# Antibody side chains at the surface of YlxP

The binder, an antibody Fv, covered a patch of YlxP where helices lay beside strands and loops. The helices offered a mixture of charged and aromatic side chains, the strands were hydrophobic, and the loops added more charged and nonpolar groups.

Target, YlxP from Bacteria candidate phyla (possibly a single domain): MKITTLKIELFIKESQSLKDKRRVIKSLIDRIKNRYNVSIAEVGDNDSYKKSTIGLALVSNDVKFNDRQAKEILDFIYANPFVIIVKSETEIW

Starting heavy and light chains: VH: EVQLQQSGPELVKPGASVKMSCKASGYSSSYYVMHWNKQSHGKSLEWIGYIDPEDGTTGYNHKFKGKATLTVDKSSSTAYMDVRTLTSEDSAVYYCGRFSYYSGNYWGQGTTLTVSS VL: DVLMTQTPLSLPVSLGDQASISCRSSQTLLFDFGDSLLEWYLQKPGQSPKLLIYKASNLASGVPDRFSGSGSGTDFTLKISRVEAEDLGVYYCFQRLGQLSTFGGGTKLEIK

A model of the two together, with the target as the first chain:
Amino acid sequence: MKITTLKIELFIKESQSLKDKRRVIKSLIDRIKNRYNVSIAEVGDNDSYKKSTIGLALVSNDVKFNDRQAKEILDFIYANPFVIIVKSETEIW
Amino acid sequence: EVQLQQSGPELVKPGASVKMSCKASGYSSSYYVMHWNKQSHGKSLEWIGYIDPEDGTTGYNHKFKGKATLTVDKSSSTAYMDVRTLTSEDSAVYYCGRFSYYSGNYWGQGTTLTVSS
Amino acid sequence: DVLMTQTPLSLPVSLGDQASISCRSSQTLLFDFGDSLLEWYLQKPGQSPKLLIYKASNLASGVPDRFSGSGSGTDFTLKISRVEAEDLGVYYCFQRLGQLSTFGGGTKLEIK
């Protein structure tokens, strides 16, 4: 069993309230969950209207498969015009 | 490898509308957002907007709101852009493309639109 | 909207020369966490654009190390240490910080 975790710090463009941020982040998380077999949630910066930290976990029997999925998820987030990836950290367990 | 095939050139009269297409094919990362860009002759690229081909979510450059409309047909893997109320300023090459942090950029070959009376 | 201004519009060079291209934004691209959200692209004739540099100074995968990016905030520079024939084309800077991302006007790198 191979587990890859990804911790992603995001800046939310043009957000002026927690409601604005949560709309963007919920949409992003839901779209990722619909496309990838992943456990994902906001894990930090919950009280900030401009920032969000997303944590996710990928499980399979193949580290290379998890690595490809993690890169696809990062590219999916990168293509979102309402967020900016500030930092990403990948760990293999 | 992703290939983006755009529809052919269009010659149209002012005041009309045009709908152009961008069909994705080939091996790819399965989940990417499609961006549209305009390049007038001899000028830089202008970003028009994006569409998520999986669910139709869109966002637009404010300069193109009301001017361009982005849609998808997921079953055919085809994105569309409708440009309305055409003027000579809409004459340009229009590109669909994907911008990626890790993967290479994938662009269609461009659709040339000429608006002439 | 963020206005992106590139200079020069045309940069004639000889092969082997160093080349330097500037990009200026109308507002800071410096992000709360210290990164400047500026990208550099090369568009060769008849081809689509290719990413060269992200976050002002990071080389994209597969880009030769003769390319480098520098700058922060509002003023950015792309340098090519020794120009090769494959480097010819139009260079664009691109900002990702504003509500809608914008391209610079382009700089054509061409042979003298």

Every structure and binding effect described here was predicted by computation, not measured. Residues are numbered sequentially along each chain, not by an antibody scheme. Each design was made from, and compared with, the best one so far, called the reference.

## Light G98S

Light G98S left predicted affinity about unchanged. Gly98, in CDR-L3, had made a backbone hydrogen bond to target Lys13, whereas serine only grazed Lys13 and Glu14. Light Gln99 picked up a bond to the Lys13 backbone, perhaps compensating. The swap was not kept.

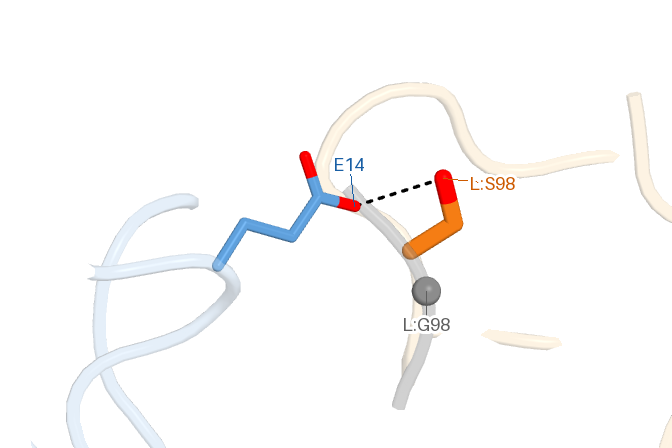
Light G98S beside target Glu14, with the old side chain gray, the new one orange and target residues blue. Each close-up shows one of several predicted models, with close polar atoms joined by dashes; the description keeps to bonds found in a majority of the models.

## Light R96W

The calculation strongly disfavored light R96W. Arg96, in CDR-L3, had lain against target Tyr78 and hydrogen-bonded to its backbone and to Lys13. With tryptophan, no reliable pose emerged. A rigid, bulky ring probably could not replace arginine's flexible, polar reach.

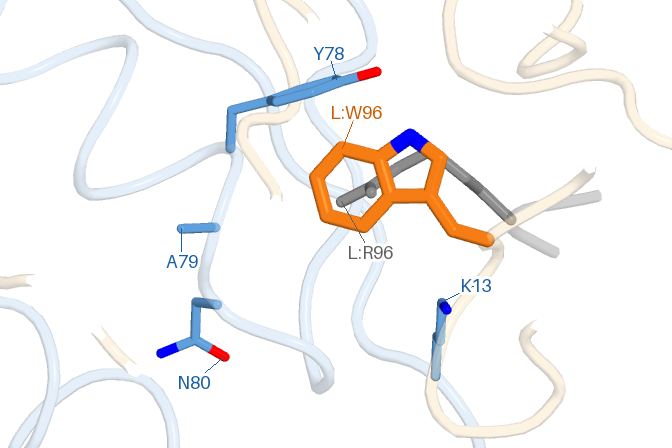
Light R96W overlaid on the reference pose, with target Lys13, Tyr78, Ala79 and Asn80.

## Light F33V

Light F33V was predicted to strengthen binding and became the reference. Phe33, in CDR-L1, had rested on target Val86, while valine made no lasting contact. Elsewhere, heavy Tyr27 bonded to the backbone of target Arg35, and heavy Tyr32 engaged Glu72 and Phe76, although heavy Asp52 lost its salt bridge to Arg35. Removing the ring may have let the heavy chain settle differently against the helices.

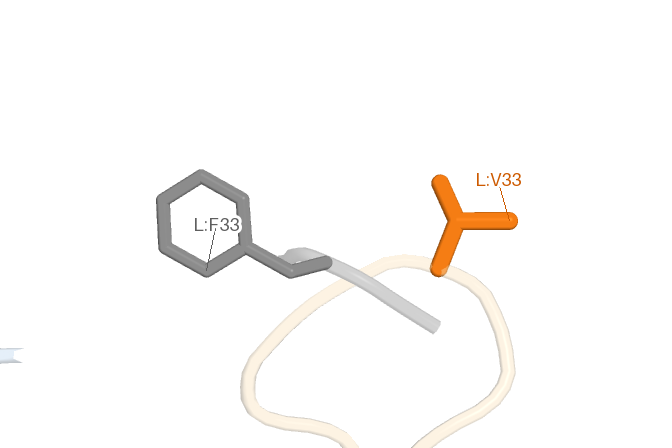
Light F33V, with the old binder overlaid on the new pose and no target residue near enough to draw.

## Heavy Y31W

Predicted affinity hardly moved with heavy Y31W, and the reference stayed. Tyr31, in CDR-H1, had leaned on target Arg35; tryptophan also reached Tyr36 and Phe76. The heavy Tyr27 bond to Arg35 disappeared, possibly offsetting the wider aromatic contact.

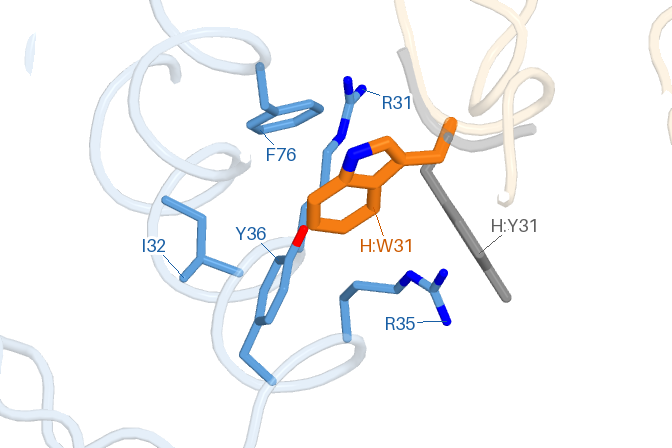
Heavy Y31W among target Arg31, Ile32, Arg35, Tyr36 and Phe76.

## Heavy Y32F/H35D/D55G with light Y54W

Heavy Y32F/H35D/D55G with light Y54W was predicted to weaken binding greatly. Heavy Tyr32 and His35 had hydrogen-bonded to the backbones of target Glu72 and Ala79, respectively. Heavy Asp55 and light framework Tyr54 had only brushed Arg31 and Tyr78. The variant had no dependable pose. Losing hydrogen-bond donors was a plausible cause, but no single swap could be blamed.

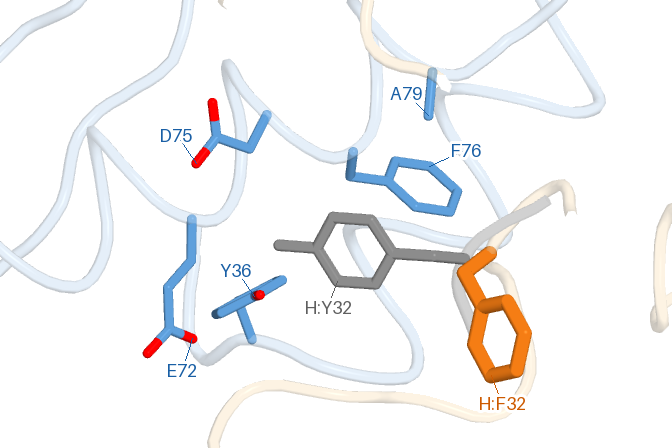
Heavy Y32F overlaid on the reference pose, with target Tyr36, Glu72, Asp75, Phe76 and Ala79.

## Heavy Y31A

Heavy Y31A decreased predicted affinity. Alanine gave up tyrosine's contact with target Arg35 and only skimmed Tyr36 and Phe76. The heavy Tyr27 bond vanished too, as it had with tryptophan. The difference suggested that this position needed a large side chain to cover Arg35.

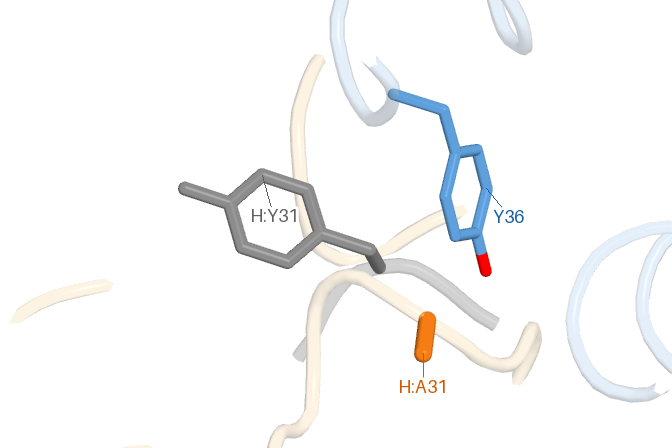
Heavy Y31A near target Tyr36, with the old binder overlaid on the new pose.

## Light Q99K

The calculation was indifferent to light Q99K, which was not kept. Lysine preserved glutamine's backbone hydrogen bond and packing with target Glu14 but lost contact with Phe82. Despite the opposite charges, no salt bridge appeared, so this CDR-L3 position seemed to rely little on charge.

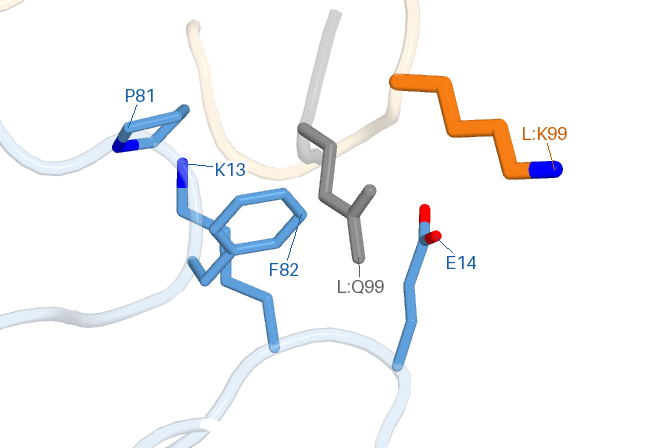
Light Q99K with target Lys13, Glu14, Pro81 and Phe82.

## Heavy V33A

Heavy V33A was disfavored by the calculation. Valine, in CDR-H1, had sat against target Pro81, whereas alanine scarcely reached it or Ala79. The light Gly98 bond to Lys13 also went. Valine's branched side chain probably filled a nonpolar space that a methyl group could not.

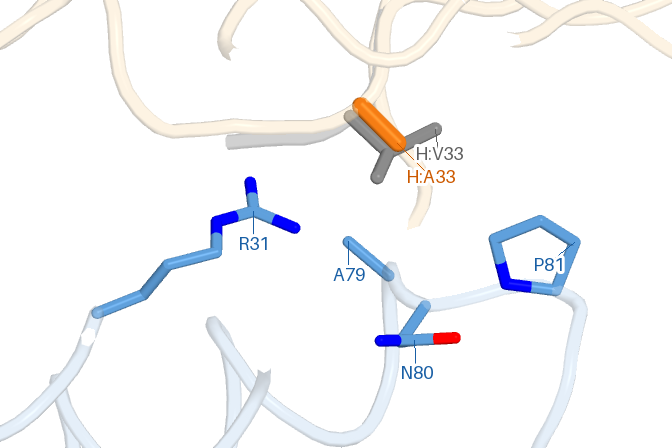
Heavy V33A with target Arg31, Ala79, Asn80 and Pro81.

## Heavy Y27F/Y102F/S103T with light G98R

Predicted affinity fell sharply with heavy Y27F/Y102F/S103T and light G98R. In CDR-H3, Phe102 still touched target Lys71 and Leu74, but the hydrogen bonds from positions 102 and 103 to Asp75 were gone. Heavy Phe27 lost hold of Arg35, and light Arg98 lacked glycine's bond to Lys13. Release of Asp75 may have mattered, though the swaps' effects could not be separated.

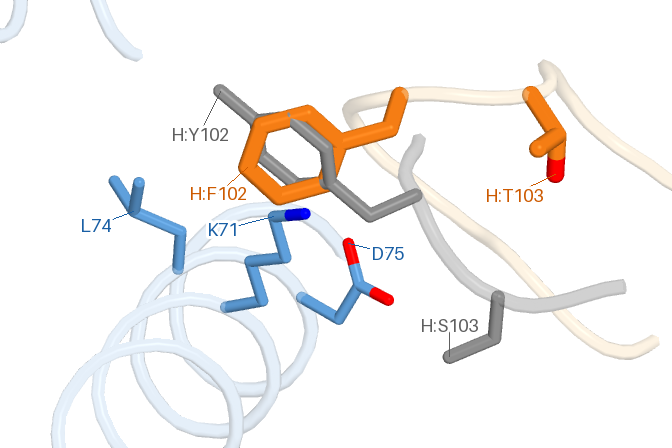
Heavy Y102F/S103T beside target Lys71, Leu74 and Asp75.

## Heavy F99S

Heavy F99S was predicted to weaken binding. Both phenylalanine and serine contacted target Tyr78 from CDR-H3, but heavy Tyr27 and light Gly98 lost their hydrogen bonds to the target. A small polar side chain likely supported Tyr78, and the surrounding loops, less well than a ring.

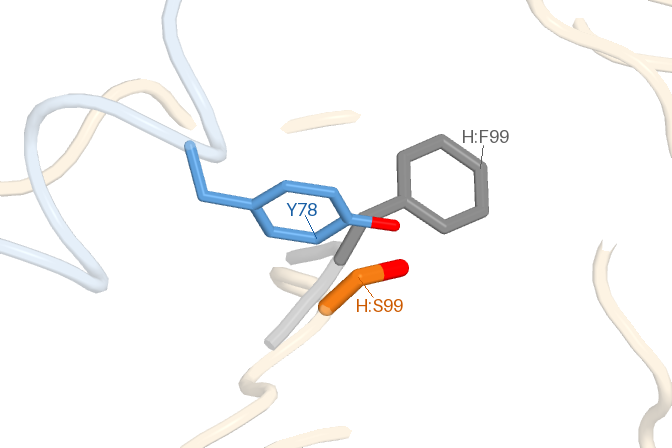
Heavy F99S beside target Tyr78.

## Heavy S103T

The calculation favored heavy S103T on its own, making it the reference. Threonine retained serine's backbone and side-chain hydrogen bonds to target Asp75 and added packing against Lys71 and Glu72. Its extra methyl group apparently improved the fit to the helix while sparing the hydroxyl, despite loss of the heavy Tyr27 bond. The swap alone therefore did not explain the previous combination's decline.

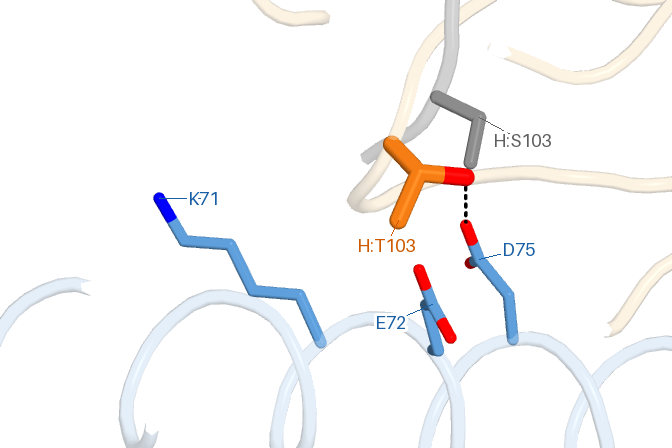
Heavy S103T with target Lys71, Glu72 and Asp75.

## Heavy Y31W on the Thr103 background

Here heavy Y31W made no appreciable difference to predicted binding and was not kept. Tyrosine by now reached target Arg35, Tyr36 and Phe76, while tryptophan touched only Arg35 and Phe76. The larger ring seemed to have nothing to add.

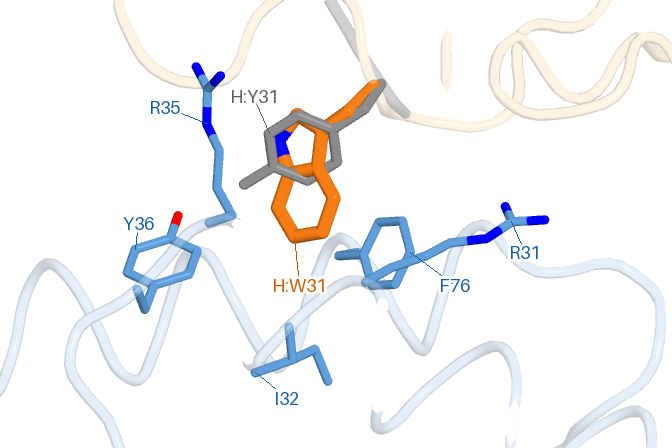
Heavy Y31W amid target Arg31, Ile32, Arg35, Tyr36 and Phe76.

## Heavy Y50I/S100G with light F31P/L97G

Predicted affinity increased with heavy Y50I/S100G and light F31P/L97G, which became the reference. Heavy Ile50, in CDR-H2, kept tyrosine's contact with target Pro81, while heavy Gly100 surrendered serine's hydrogen bond to Asp75. Light Pro31 held Val86 but no longer Ile84, and light position 97 remained marginal.

The pose shifted: heavy Asp52 regained its salt bridge to target Arg35, heavy Val33 met Phe76, and heavy Tyr32 lost its contacts. Smaller side chains may have allowed this reseating, but the gain belonged to the set as a whole.

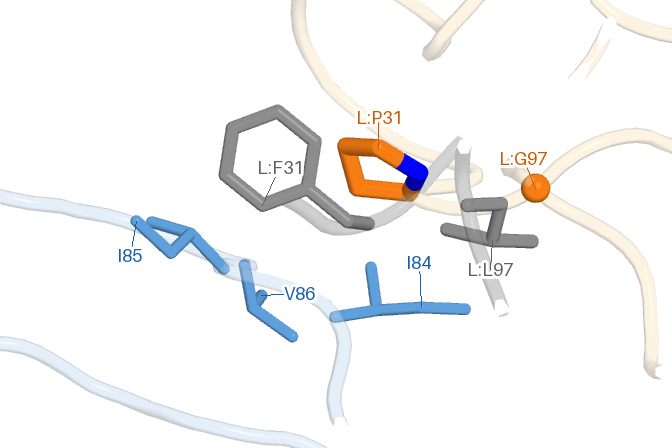
Light F31P/L97G near target Ile84, Ile85 and Val86, with the old binder overlaid on the new pose.

## Heavy Y101V

A large drop in predicted affinity followed heavy Y101V. Like tyrosine, valine made a backbone hydrogen bond to target Asp75 and touched Tyr78, so the local contacts did not explain the loss. The pose moved, however, and light Leu30 left target Phe11. The ring may have helped brace CDR-H3.

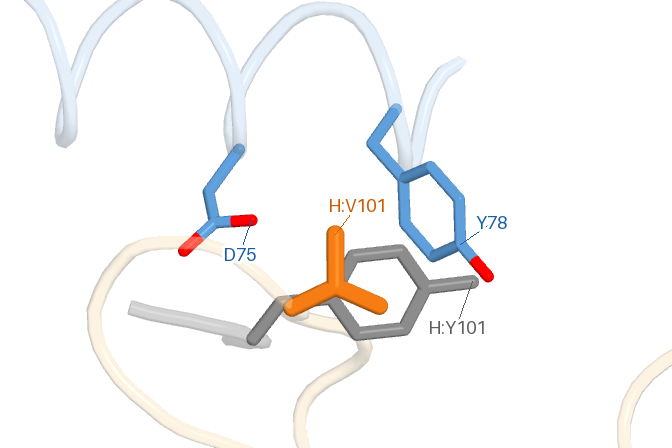
Heavy Y101V with target Asp75 and Tyr78.

## Heavy Y31F/F99G/Y102I with light L30Y

Heavy Y31F/F99G/Y102I with light L30Y was strongly disfavored by the calculation. Heavy Gly99 lost phenylalanine's contacts with target Asp75, Tyr78 and Ala79, and heavy Ile102 no longer reached Tyr78. Heavy Phe31 stayed on Arg35, while light Tyr30 added Lys13 to leucine's contacts with Phe11 and Ile84. The pose shifted. Stripping rings from around Tyr78 was a plausible cause, consistent with F99S, but was not isolated here.

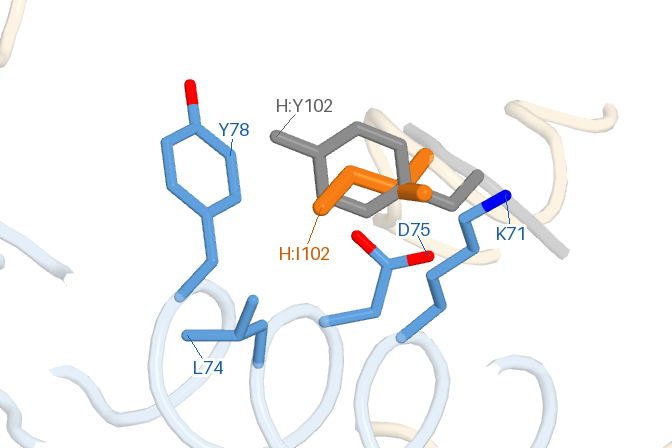
Heavy Y102I with target Lys71, Leu74, Asp75 and Tyr78.

## What the predictions favor against YlxP

The best design carried heavy Y50I/S100G/S103T and light F31P/F33V/L97G. It had a confidently modelled interface and was predicted to bind far better than the start.

Final heavy and light chains: VH: EVQLQQSGPELVKPGASVKMSCKASGYSSSYYVMHWNKQSHGKSLEWIGIIDPEDGTTGYNHKFKGKATLTVDKSSSTAYMDVRTLTSEDSAVYYCGRFGYYTGNYWGQGTTLTVSS VL: DVLMTQTPLSLPVSLGDQASISCRSSQTLLPDVGDSLLEWYLQKPGQSPKLLIYKASNLASGVPDRFSGSGSGTDFTLKISRVEAEDLGVYYCFQRGGQLSTFGGGTKLEIK

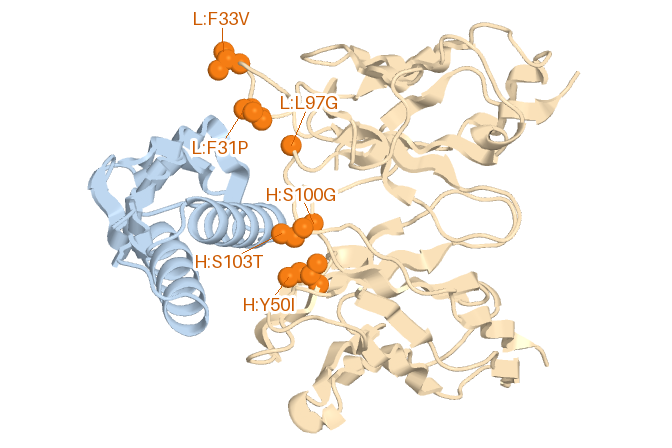
The final complex, with the target pale blue, the binder pale orange and side chains that differ from the start as orange spheres.

The predictions favored anchoring CDR-H3 on the target helix around Asp75 and Tyr78, with aromatic rings at heavy 99 and 101 and threonine at 103 for both hydrogen bonding and packing. Heavy Tyr102 lay along the same helix, though it was never changed alone.

Around that core, they favored an aromatic side chain at heavy 31 over target Arg35, valine rather than alanine at heavy 33, and arginine rather than tryptophan at light 96 near Lys13. Acidic heavy Asp52 paired with target Arg31 and Arg35. Modest nonpolar side chains sufficed at heavy 50 against Pro81 and at light 30, 31 and 37 over the strands.

The calculation argued against shrinking heavy 31, 33, 99 or 101, and against bulky rings at light 33 or 96. Tryptophan at heavy 31, serine at light 98 and lysine at light 99 brought no predicted benefit.